# Recognition of a RelE/ParE Family Toxin by an Antibody Fv

The target was a type II toxin-antitoxin system toxin of the RelE/ParE family, from the DPANN group. The starting binder was an antibody Fv of 235 residues.

Target sequence: MSYQLKWSNLALESLEKLPFEIAERILKKLDQVKENPKHFIEGLVGLDFKKVRVGDYRVLVDLLENEKIIAIRDLGHRKNIYKKYKTD

Starting design: VH: QVQLVESGGGVVQPGRSLRLSCAASGFTFEDYNMHWVRQAPGKGLEWVAVMYADDGTTDYVDSVKGRFTISRDNSKNTLYLQMNRLRAEDTAVYYCARRKGGRADDDGGLGHRDMDVWGQGTTVTVSS VL: DIQMTQSPSSLSASVGDRVTITCRASQGIGKVLGWYQQKPGKAPKRLIYAADKLDSGVPSRFSGSGSGTEFTLTISSVQPEDFVTYYCLQALIRPYTFGGGTKVEIK

Co-folded model of the target and the binder:
């Protein structure tokens, strides 16, 4: 059962700034994820959102199961992305 | 009133340089990503360059990389395009355009992508 | 690069007709597609953003639809001022790419 992706403006700008090949890999991965979200979407300790891994990159998402929506909150390199969101 | 006004176009020979300016008014310039888009005579639109508001990152269409440089001066609310080693195929009307930065506080949902306000354009003609 | 194929390149219509313009992306772009109107000698004006959201001040006769690779701009009842050129734009990944344009002409 396929989910819809909803992108925040912040996430789209983050994607846009990536090299084309990386952005393309992330987009292709998200196509897989929306067909089987629970297989790919992982929780995060201390944070309200979840993640999808794409190589060295992380896509931060909210999974809205009732609406069948994956809300893309942000994305970035694993070394940098969590700095914005300070964990408890 | 939100306004973008381009200037600096003209007629030049191949190999020469021009610098275009885009004066912004009526909005918080530093919150906006800024773009250049061009249109060759009788042709469609082609994106040329972007400069991001938050970190100053730039990128260009491949045909102008190494020759064109986008820059901005937030204190003067002005965007620039330095065009070096001009070629005949660079002949076009050049527009500047704004797009709200991704970090702007916008509760309205996904993606105010693409450019909402454009200038009137300035014409660059490269001919021998 | 993402290729945007816009069709038709031109069409003829009478005032009051329903007009449909299509853009096809070479790969999925979600809803990150804009529609622009350009009058002769003027800069483009945005009509639609996010595939289906009407920009401020744009008449309600304009609407957009689509997601993924297929997108449509519809003018429900063409008015005299609408006989101009329209472009789609994908702005998901750089380089941003426009469709080739559709000139709407009076019959």

All structures and binding outcomes described here were computed, and none was measured. Numbering runs sequentially along each chain. Binder residues are marked VH or VL, and toxin residues are identified as the target's.

The Fv sat against a largely helical face of the toxin. VH Asn33 and the backbone of VH Gly102 hydrogen-bonded to target Glu13. Target Glu16 formed salt bridges with VH Arg99 and Arg113 and hydrogen bonds with VH Tyr52 and VL Tyr96, while target Lys17 paired with VH Asp54 and Asp55. Alongside this polar region, VL Val32, Leu92 and Ile93 covered a nonpolar surface made of target Leu12, Leu15, Phe20 and Leu27. VH Leu110 reached target Lys6, Trp7 and Ser8.

Each step tested one mutation against the parent sequence, meaning the best design up to that point.

## Step 1. VH Arg113→Phe

The mutation VH Arg113→Phe, in CDR-H3, was predicted to bind worse. The arginine had lain against target Leu12 and Glu16, forming a salt bridge with the latter. With phenylalanine, no reliable pose emerged. An aromatic ring could suit a leucine neighbour, but it probably could not make up for removing a positive charge from an acidic surface.

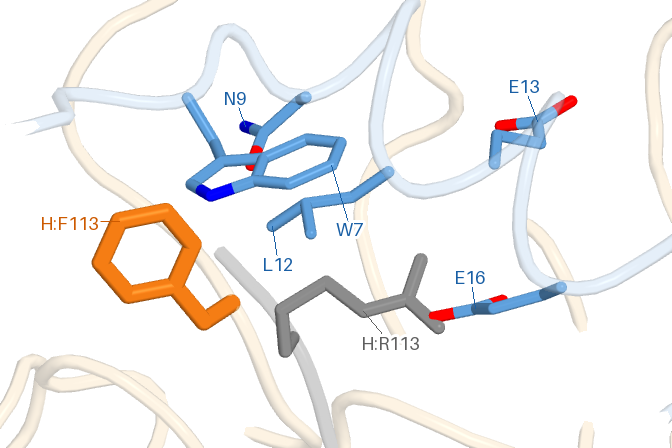
VH Arg113→Phe near target Leu12, Glu13 and Glu16, with the old side chain in gray, the new one in orange and target residues in blue. Each close-up shows one of several predicted models, with close polar atoms joined by dashes; the text counts only contacts that most of the models share.

## Step 2. VH Arg103→Tyr

Predicted binding was weaker with VH Arg103→Tyr. This CDR-H3 arginine had only grazed target Leu10, yet the variant could not be placed with confidence. So marginal a contact does not explain the loss.

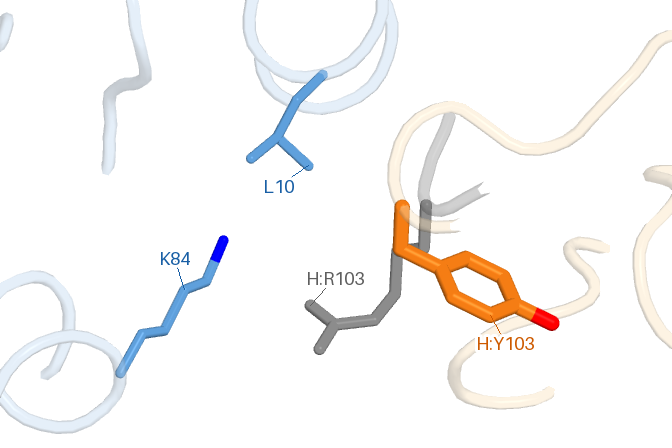
VH Arg103→Tyr, shown with target Leu10 and Lys84.

## Step 3. VH Gly102→Asp

VH Gly102→Asp made the Fv far less likely to bind, by the model. The glycine backbone had hydrogen-bonded to target Glu13, and the variant had no dependable binding geometry. Aspartate would bring both bulk and negative charge to a spot where CDR-H3 closely approached a carboxylate. It may also have restricted a backbone shape that glycine allowed.

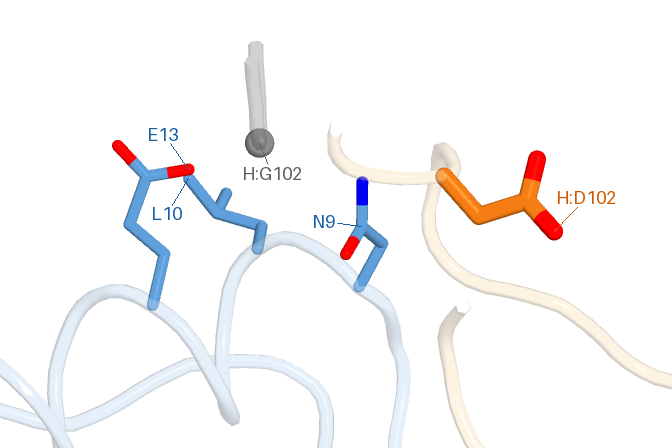
VH Gly102→Asp, laid onto the parent's pose beside target Asn9, Leu10 and Glu13.

## Step 4. VH Tyr52→Asn

With VH Tyr52→Asn in CDR-H2, predicted binding was much weaker. The tyrosine had stretched across target Glu13, Glu16 and Lys17 and hydrogen-bonded to Glu16. The variant's position on the toxin was uncertain. Asparagine can also form hydrogen bonds, but it presumably lacked the reach and broad surface needed to span successive turns of the helix.

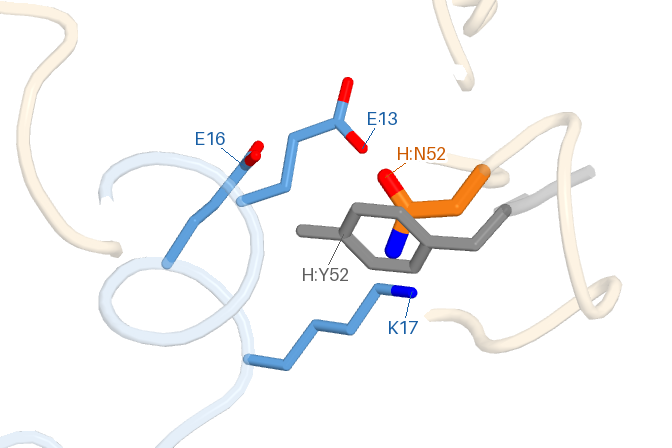
VH Tyr52→Asn, shown with target Glu13, Glu16 and Lys17.

## Step 5. VH Arg113→Leu

The VH Arg113→Leu variant was predicted to bind far worse. Where arginine had contacted target Leu12 and paired with target Glu16, leucine yielded no convincing complex. Aromatic and aliphatic replacements had now both lost ground, which suggested that hydrophobic contact was not enough here.

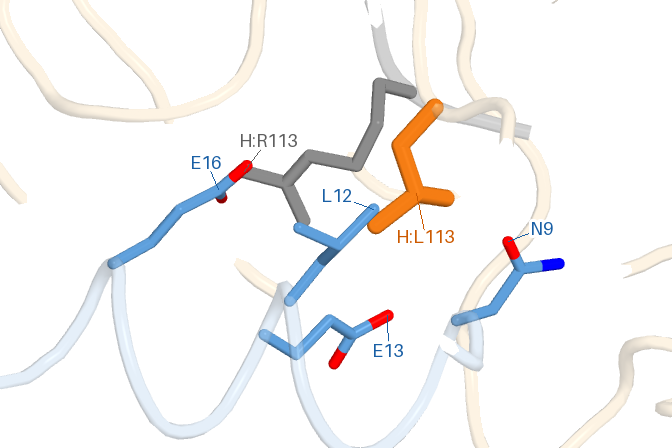
VH Arg113→Leu among target Asn9, Leu12, Glu13 and Glu16.

## Step 6. VL Gln27→Tyr

VL Gln27→Tyr, in CDR-L1, was predicted to bind better, and the variant became the parent sequence. Glutamine had only brushed target Phe20 and Glu24, whereas tyrosine rested against Glu24, perhaps because its ring offered more surface to the glutamate's methylene groups. Elsewhere, VH Leu110 lost contact with target Lys6 and Trp7, and VL Leu92 with target Leu27. The gain therefore came with a wider adjustment and may not have been purely local.

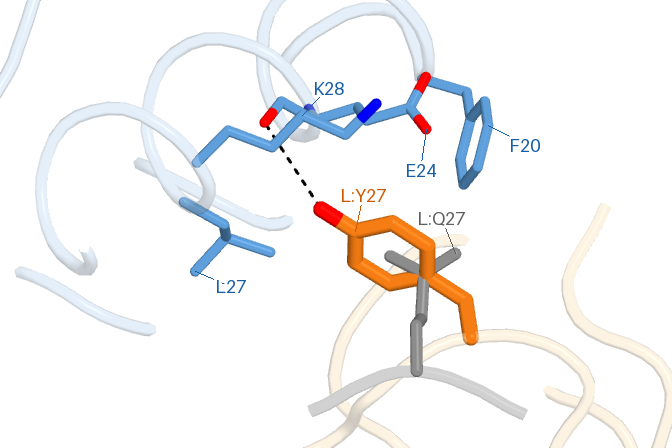
VL Gln27→Tyr beside target Phe20, Glu24, Leu27 and Lys28.

## Step 7. VH Gly101→Asp

By the model, VH Gly101→Asp was less likely to bind. The CDR-H3 glycine had made only glancing contact with target Glu13. Aspartate put a negative charge close to that glutamate, making repulsion the likely cause.

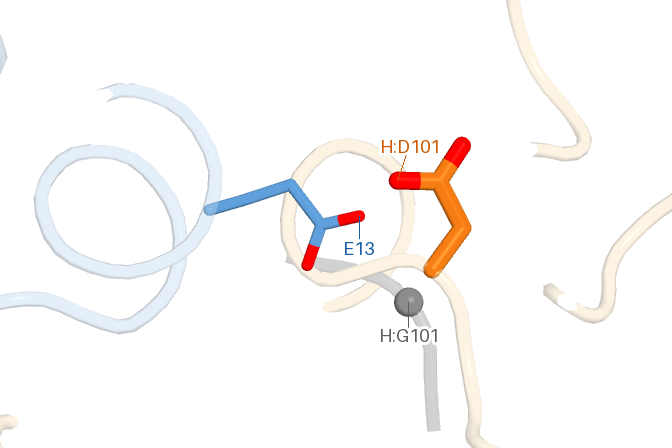
VH Gly101→Asp next to target Glu13.

## Step 8. VH Arg113→Lys

Predicted binding was stronger with VH Arg113→Lys, which joined VL Tyr27 in the parent sequence. Arginine's contact with target Leu12 and its salt bridge to target Glu16 disappeared. Instead, the lysine's backbone hydrogen-bonded to target Asn9, and VH Leu110 gained a contact with target Ala71.

That particular salt bridge was thus dispensable in the model. Taken with the phenylalanine and leucine variants, the result suggested a preference for a flexible, positively charged side chain near this acidic face. Lysine may have kept that character while letting CDR-H3 settle differently.

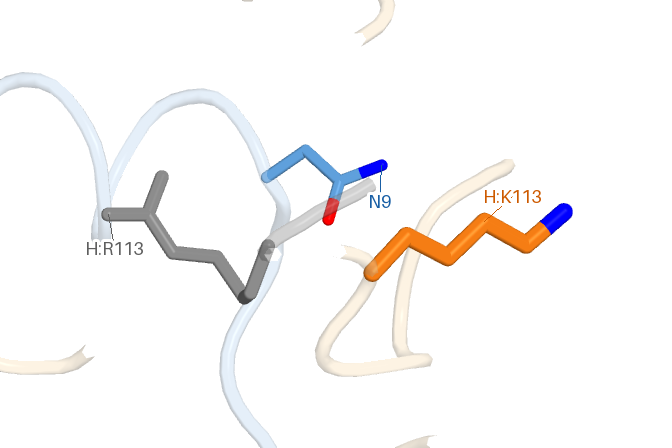
VH Arg113→Lys near target Asn9, with the previous binder laid onto the new pose.

## Step 9. VH Arg99→Glu

The charge reversal VH Arg99→Glu was predicted to bind much worse. The arginine, in CDR-H3, had formed a salt bridge with target Glu16, and the variant did not settle into a credible pose. Glutamate would turn that attraction into repulsion, probably at extra cost because residue 113 no longer paired with the same carboxylate.

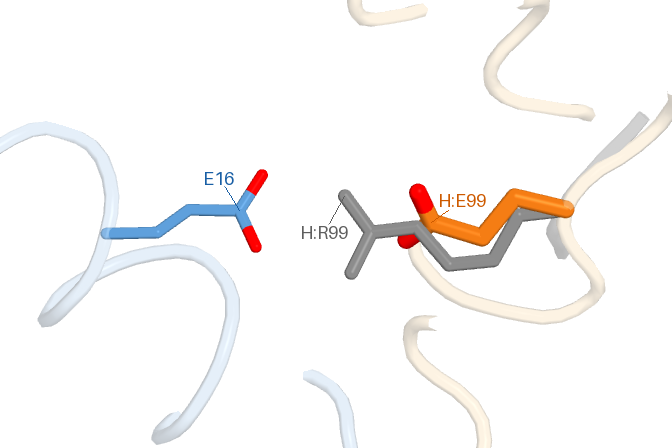
VH Arg99→Glu, laid onto the parent's pose beside target Glu16.

## Step 10. VL Arg94→Leu

VL Arg94→Leu, in CDR-L3, left predicted binding about the same, and the parent sequence was retained. Arginine had lain along target Glu16 and Lys17 and hydrogen-bonded to the Glu16 backbone. Leucine kept only the side-by-side contact with Glu16, while VL Tyr27 picked up target Phe20. Either the hydrogen bond contributed little or the new contact offset its loss.

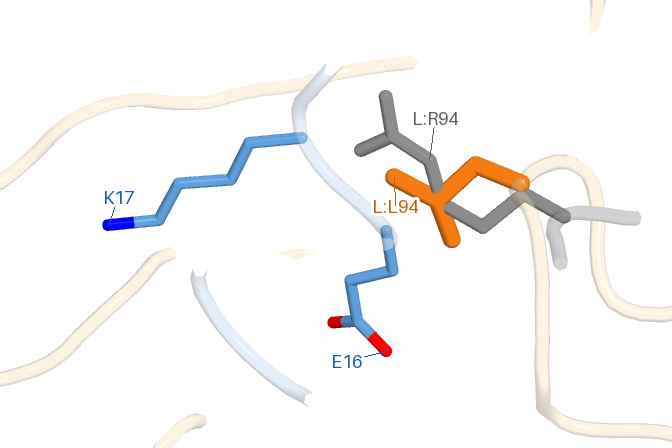
VL Arg94→Leu, shown with target Glu16 and Lys17.

## Step 11. VH Asp106→Glu

The model found VH Asp106→Glu about as likely to bind as its parent, so it was not carried forward. The aspartate had lightly touched target Asn9, and the longer glutamate found no consistent partner. This CDR-H3 position appeared peripheral, with little to gain from extra reach.

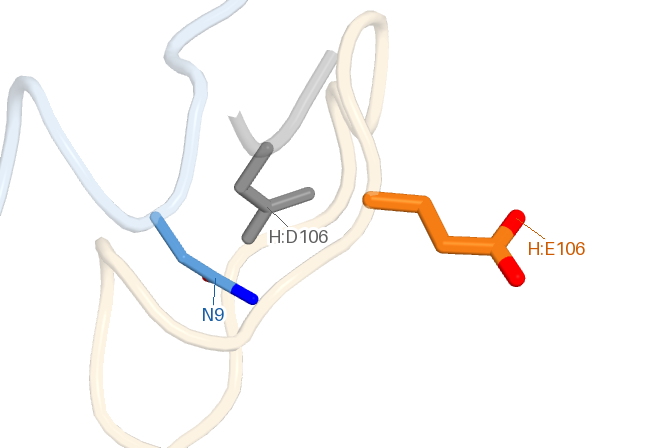
VH Asp106→Glu near target Asn9.

## Step 12. VL Arg94→Tyr

Predicted binding became far weaker with VL Arg94→Tyr. Tyrosine stayed against target Glu16 but lost arginine's hydrogen bond to that residue's backbone and its contact with target Lys17. Leucine had given up the same interactions without a penalty, so these losses alone do not explain the difference. The large, rigid ring may have been harder to accommodate than either arginine or leucine.

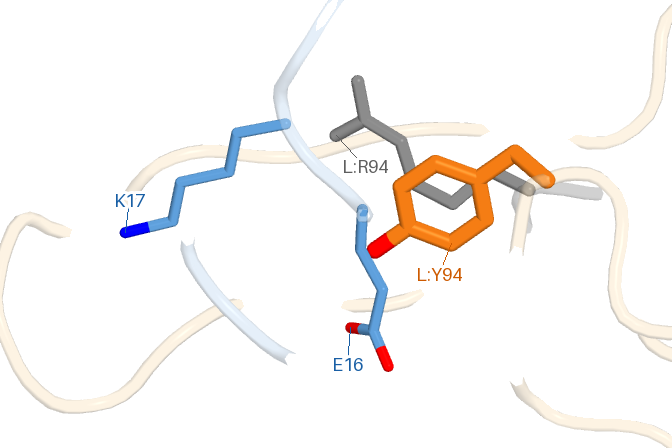
VL Arg94→Tyr beside target Glu16 and Lys17.

## Step 13. VH Asn33→Tyr

An Fv carrying VH Asn33→Tyr, in CDR-H1, was much less likely to bind, by the model. Asparagine had hydrogen-bonded to target Glu13, while the tyrosine variant gave no trustworthy arrangement of the complex. A ring would probably crowd this site and carry its hydroxyl beyond the point the short amide had reached.

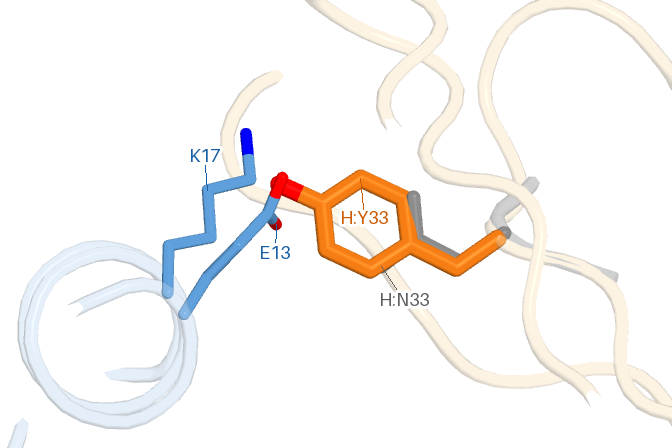
VH Asn33→Tyr, laid onto the parent's pose near target Glu13 and Lys17.

## Step 14. VL Ile93→Leu

VL Ile93→Leu, in CDR-L3, was predicted to bind better and entered the parent sequence. Isoleucine had contacted target Phe20, and leucine kept that contact while also reaching target Leu15. The two side chains are isomers, so the gain plausibly came from shape: branching farther from the backbone seemed to fit this nonpolar patch more closely.

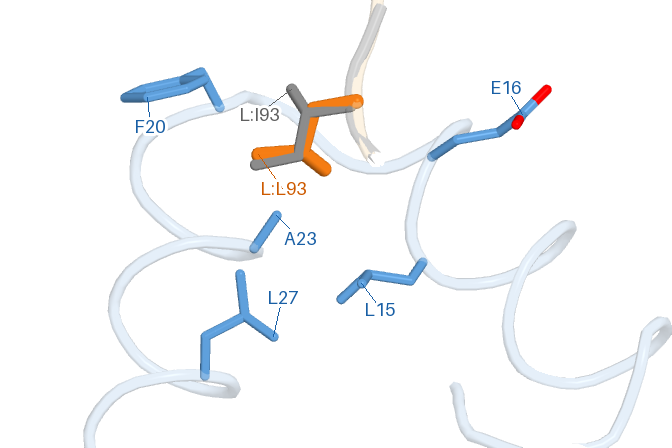
VL Ile93→Leu, with nearby target residues including Leu15, Phe20 and Leu27.

## Step 15. VL Tyr27→Gln

The reversion VL Tyr27→Gln made little difference to predicted binding, and tyrosine stayed in the parent sequence. Glutamine replaced the ring's surface contact with target Glu24 by a hydrogen bond, and VL Ile2 came against target Phe20. The advantage seen in step 6 therefore seemed to depend on context. With VH Lys113 and VL Leu93 present, either residue served.

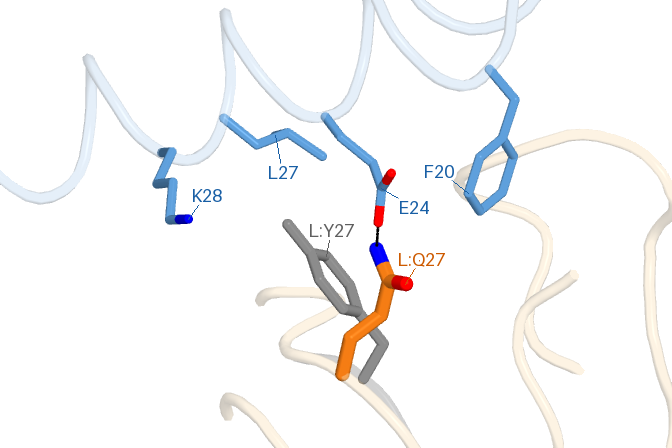
VL Tyr27→Gln beside target Phe20, Glu24, Leu27 and Lys28.

## Step 16. VH Gly101→Ser

With VH Gly101→Ser, predicted binding was essentially unchanged, and glycine was kept. Serine skimmed target Glu13, as glycine had, and added only a faint contact with target Asn9. Tolerance of a small neutral side chain supported the idea that aspartate's charge had been the problem in step 7.

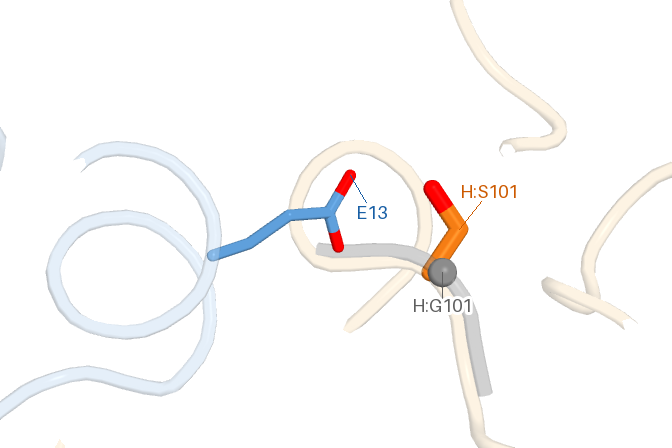
VH Gly101→Ser next to target Glu13.

## Step 17. VH Gly111→Ala

The VH Gly111→Ala variant was predicted to bind worse and was set aside. Both residues made only slight contact with target Trp7 and Asn9, so the contacts offer no explanation. The shape of CDR-H3 may have depended on glycine's backbone freedom.

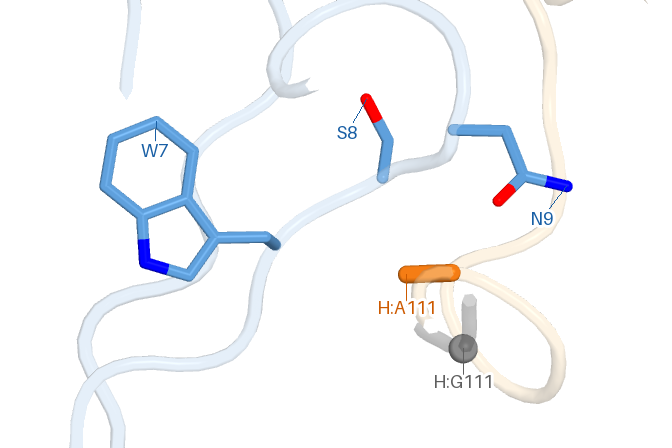
VH Gly111→Ala near target Trp7, Ser8 and Asn9.

## The final design

The best design was the one reached in step 14, carrying VH Arg113→Lys / VL Gln27→Tyr / VL Ile93→Leu. It was predicted to bind far better than the starting Fv, and its interface was modelled with confidence.

Final design: VH: QVQLVESGGGVVQPGRSLRLSCAASGFTFEDYNMHWVRQAPGKGLEWVAVMYADDGTTDYVDSVKGRFTISRDNSKNTLYLQMNRLRAEDTAVYYCARRKGGRADDDGGLGHKDMDVWGQGTTVTVSS VL: DIQMTQSPSSLSASVGDRVTITCRASYGIGKVLGWYQQKPGKAPKRLIYAADKLDSGVPSRFSGSGSGTEFTLTISSVQPEDFVTYYCLQALLRPYTFGGGTKVEIK

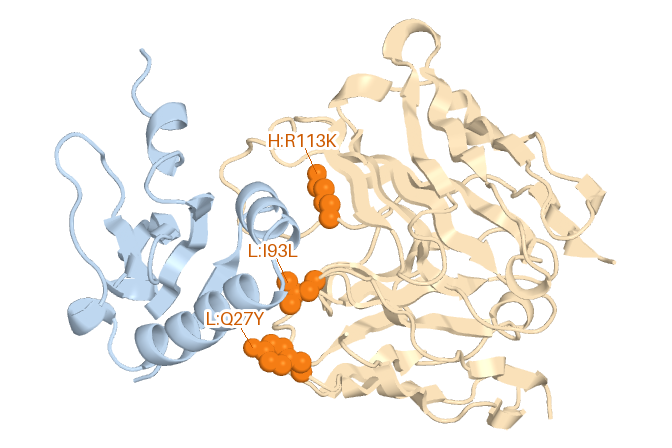
The final complex, with the target in pale blue, the binder in pale orange and side chains that differ from the start as orange spheres.

## What the predictions favor against this target

The predictions favored a close polar fit around target Glu13, Glu16 and Lys17. Glu13 was served by a short hydrogen-bonding side chain at VH Asn33 and the backbone of VH Gly102. Glu16 called for a positive partner at VH Arg99 and a broad, hydrogen-bonding aromatic at VH Tyr52. VL Tyr96 also bonded to Glu16, and VH Asp54 and Asp55 paired with Lys17, although these binder positions were never varied.

At VH position 113, positive charge was preferred, with lysine ahead of arginine. The patch at target Leu15 and Phe20 favored leucine over isoleucine at VL position 93. There was more latitude at the edges: tyrosine or glutamine at VL 27 in the final context, arginine or leucine at VL 94, glycine or serine at VH 101, and either acidic residue at VH 106.

The model disfavored new negative charge near target Glu13 or Glu16, hydrophobic residues at VH 113, shortening VH Tyr52, and tyrosine at VH 33, VH 103 or VL 94. It also preferred glycine at VH 102 and 111, so sparse side-chain contact did not make a CDR-H3 position free to change.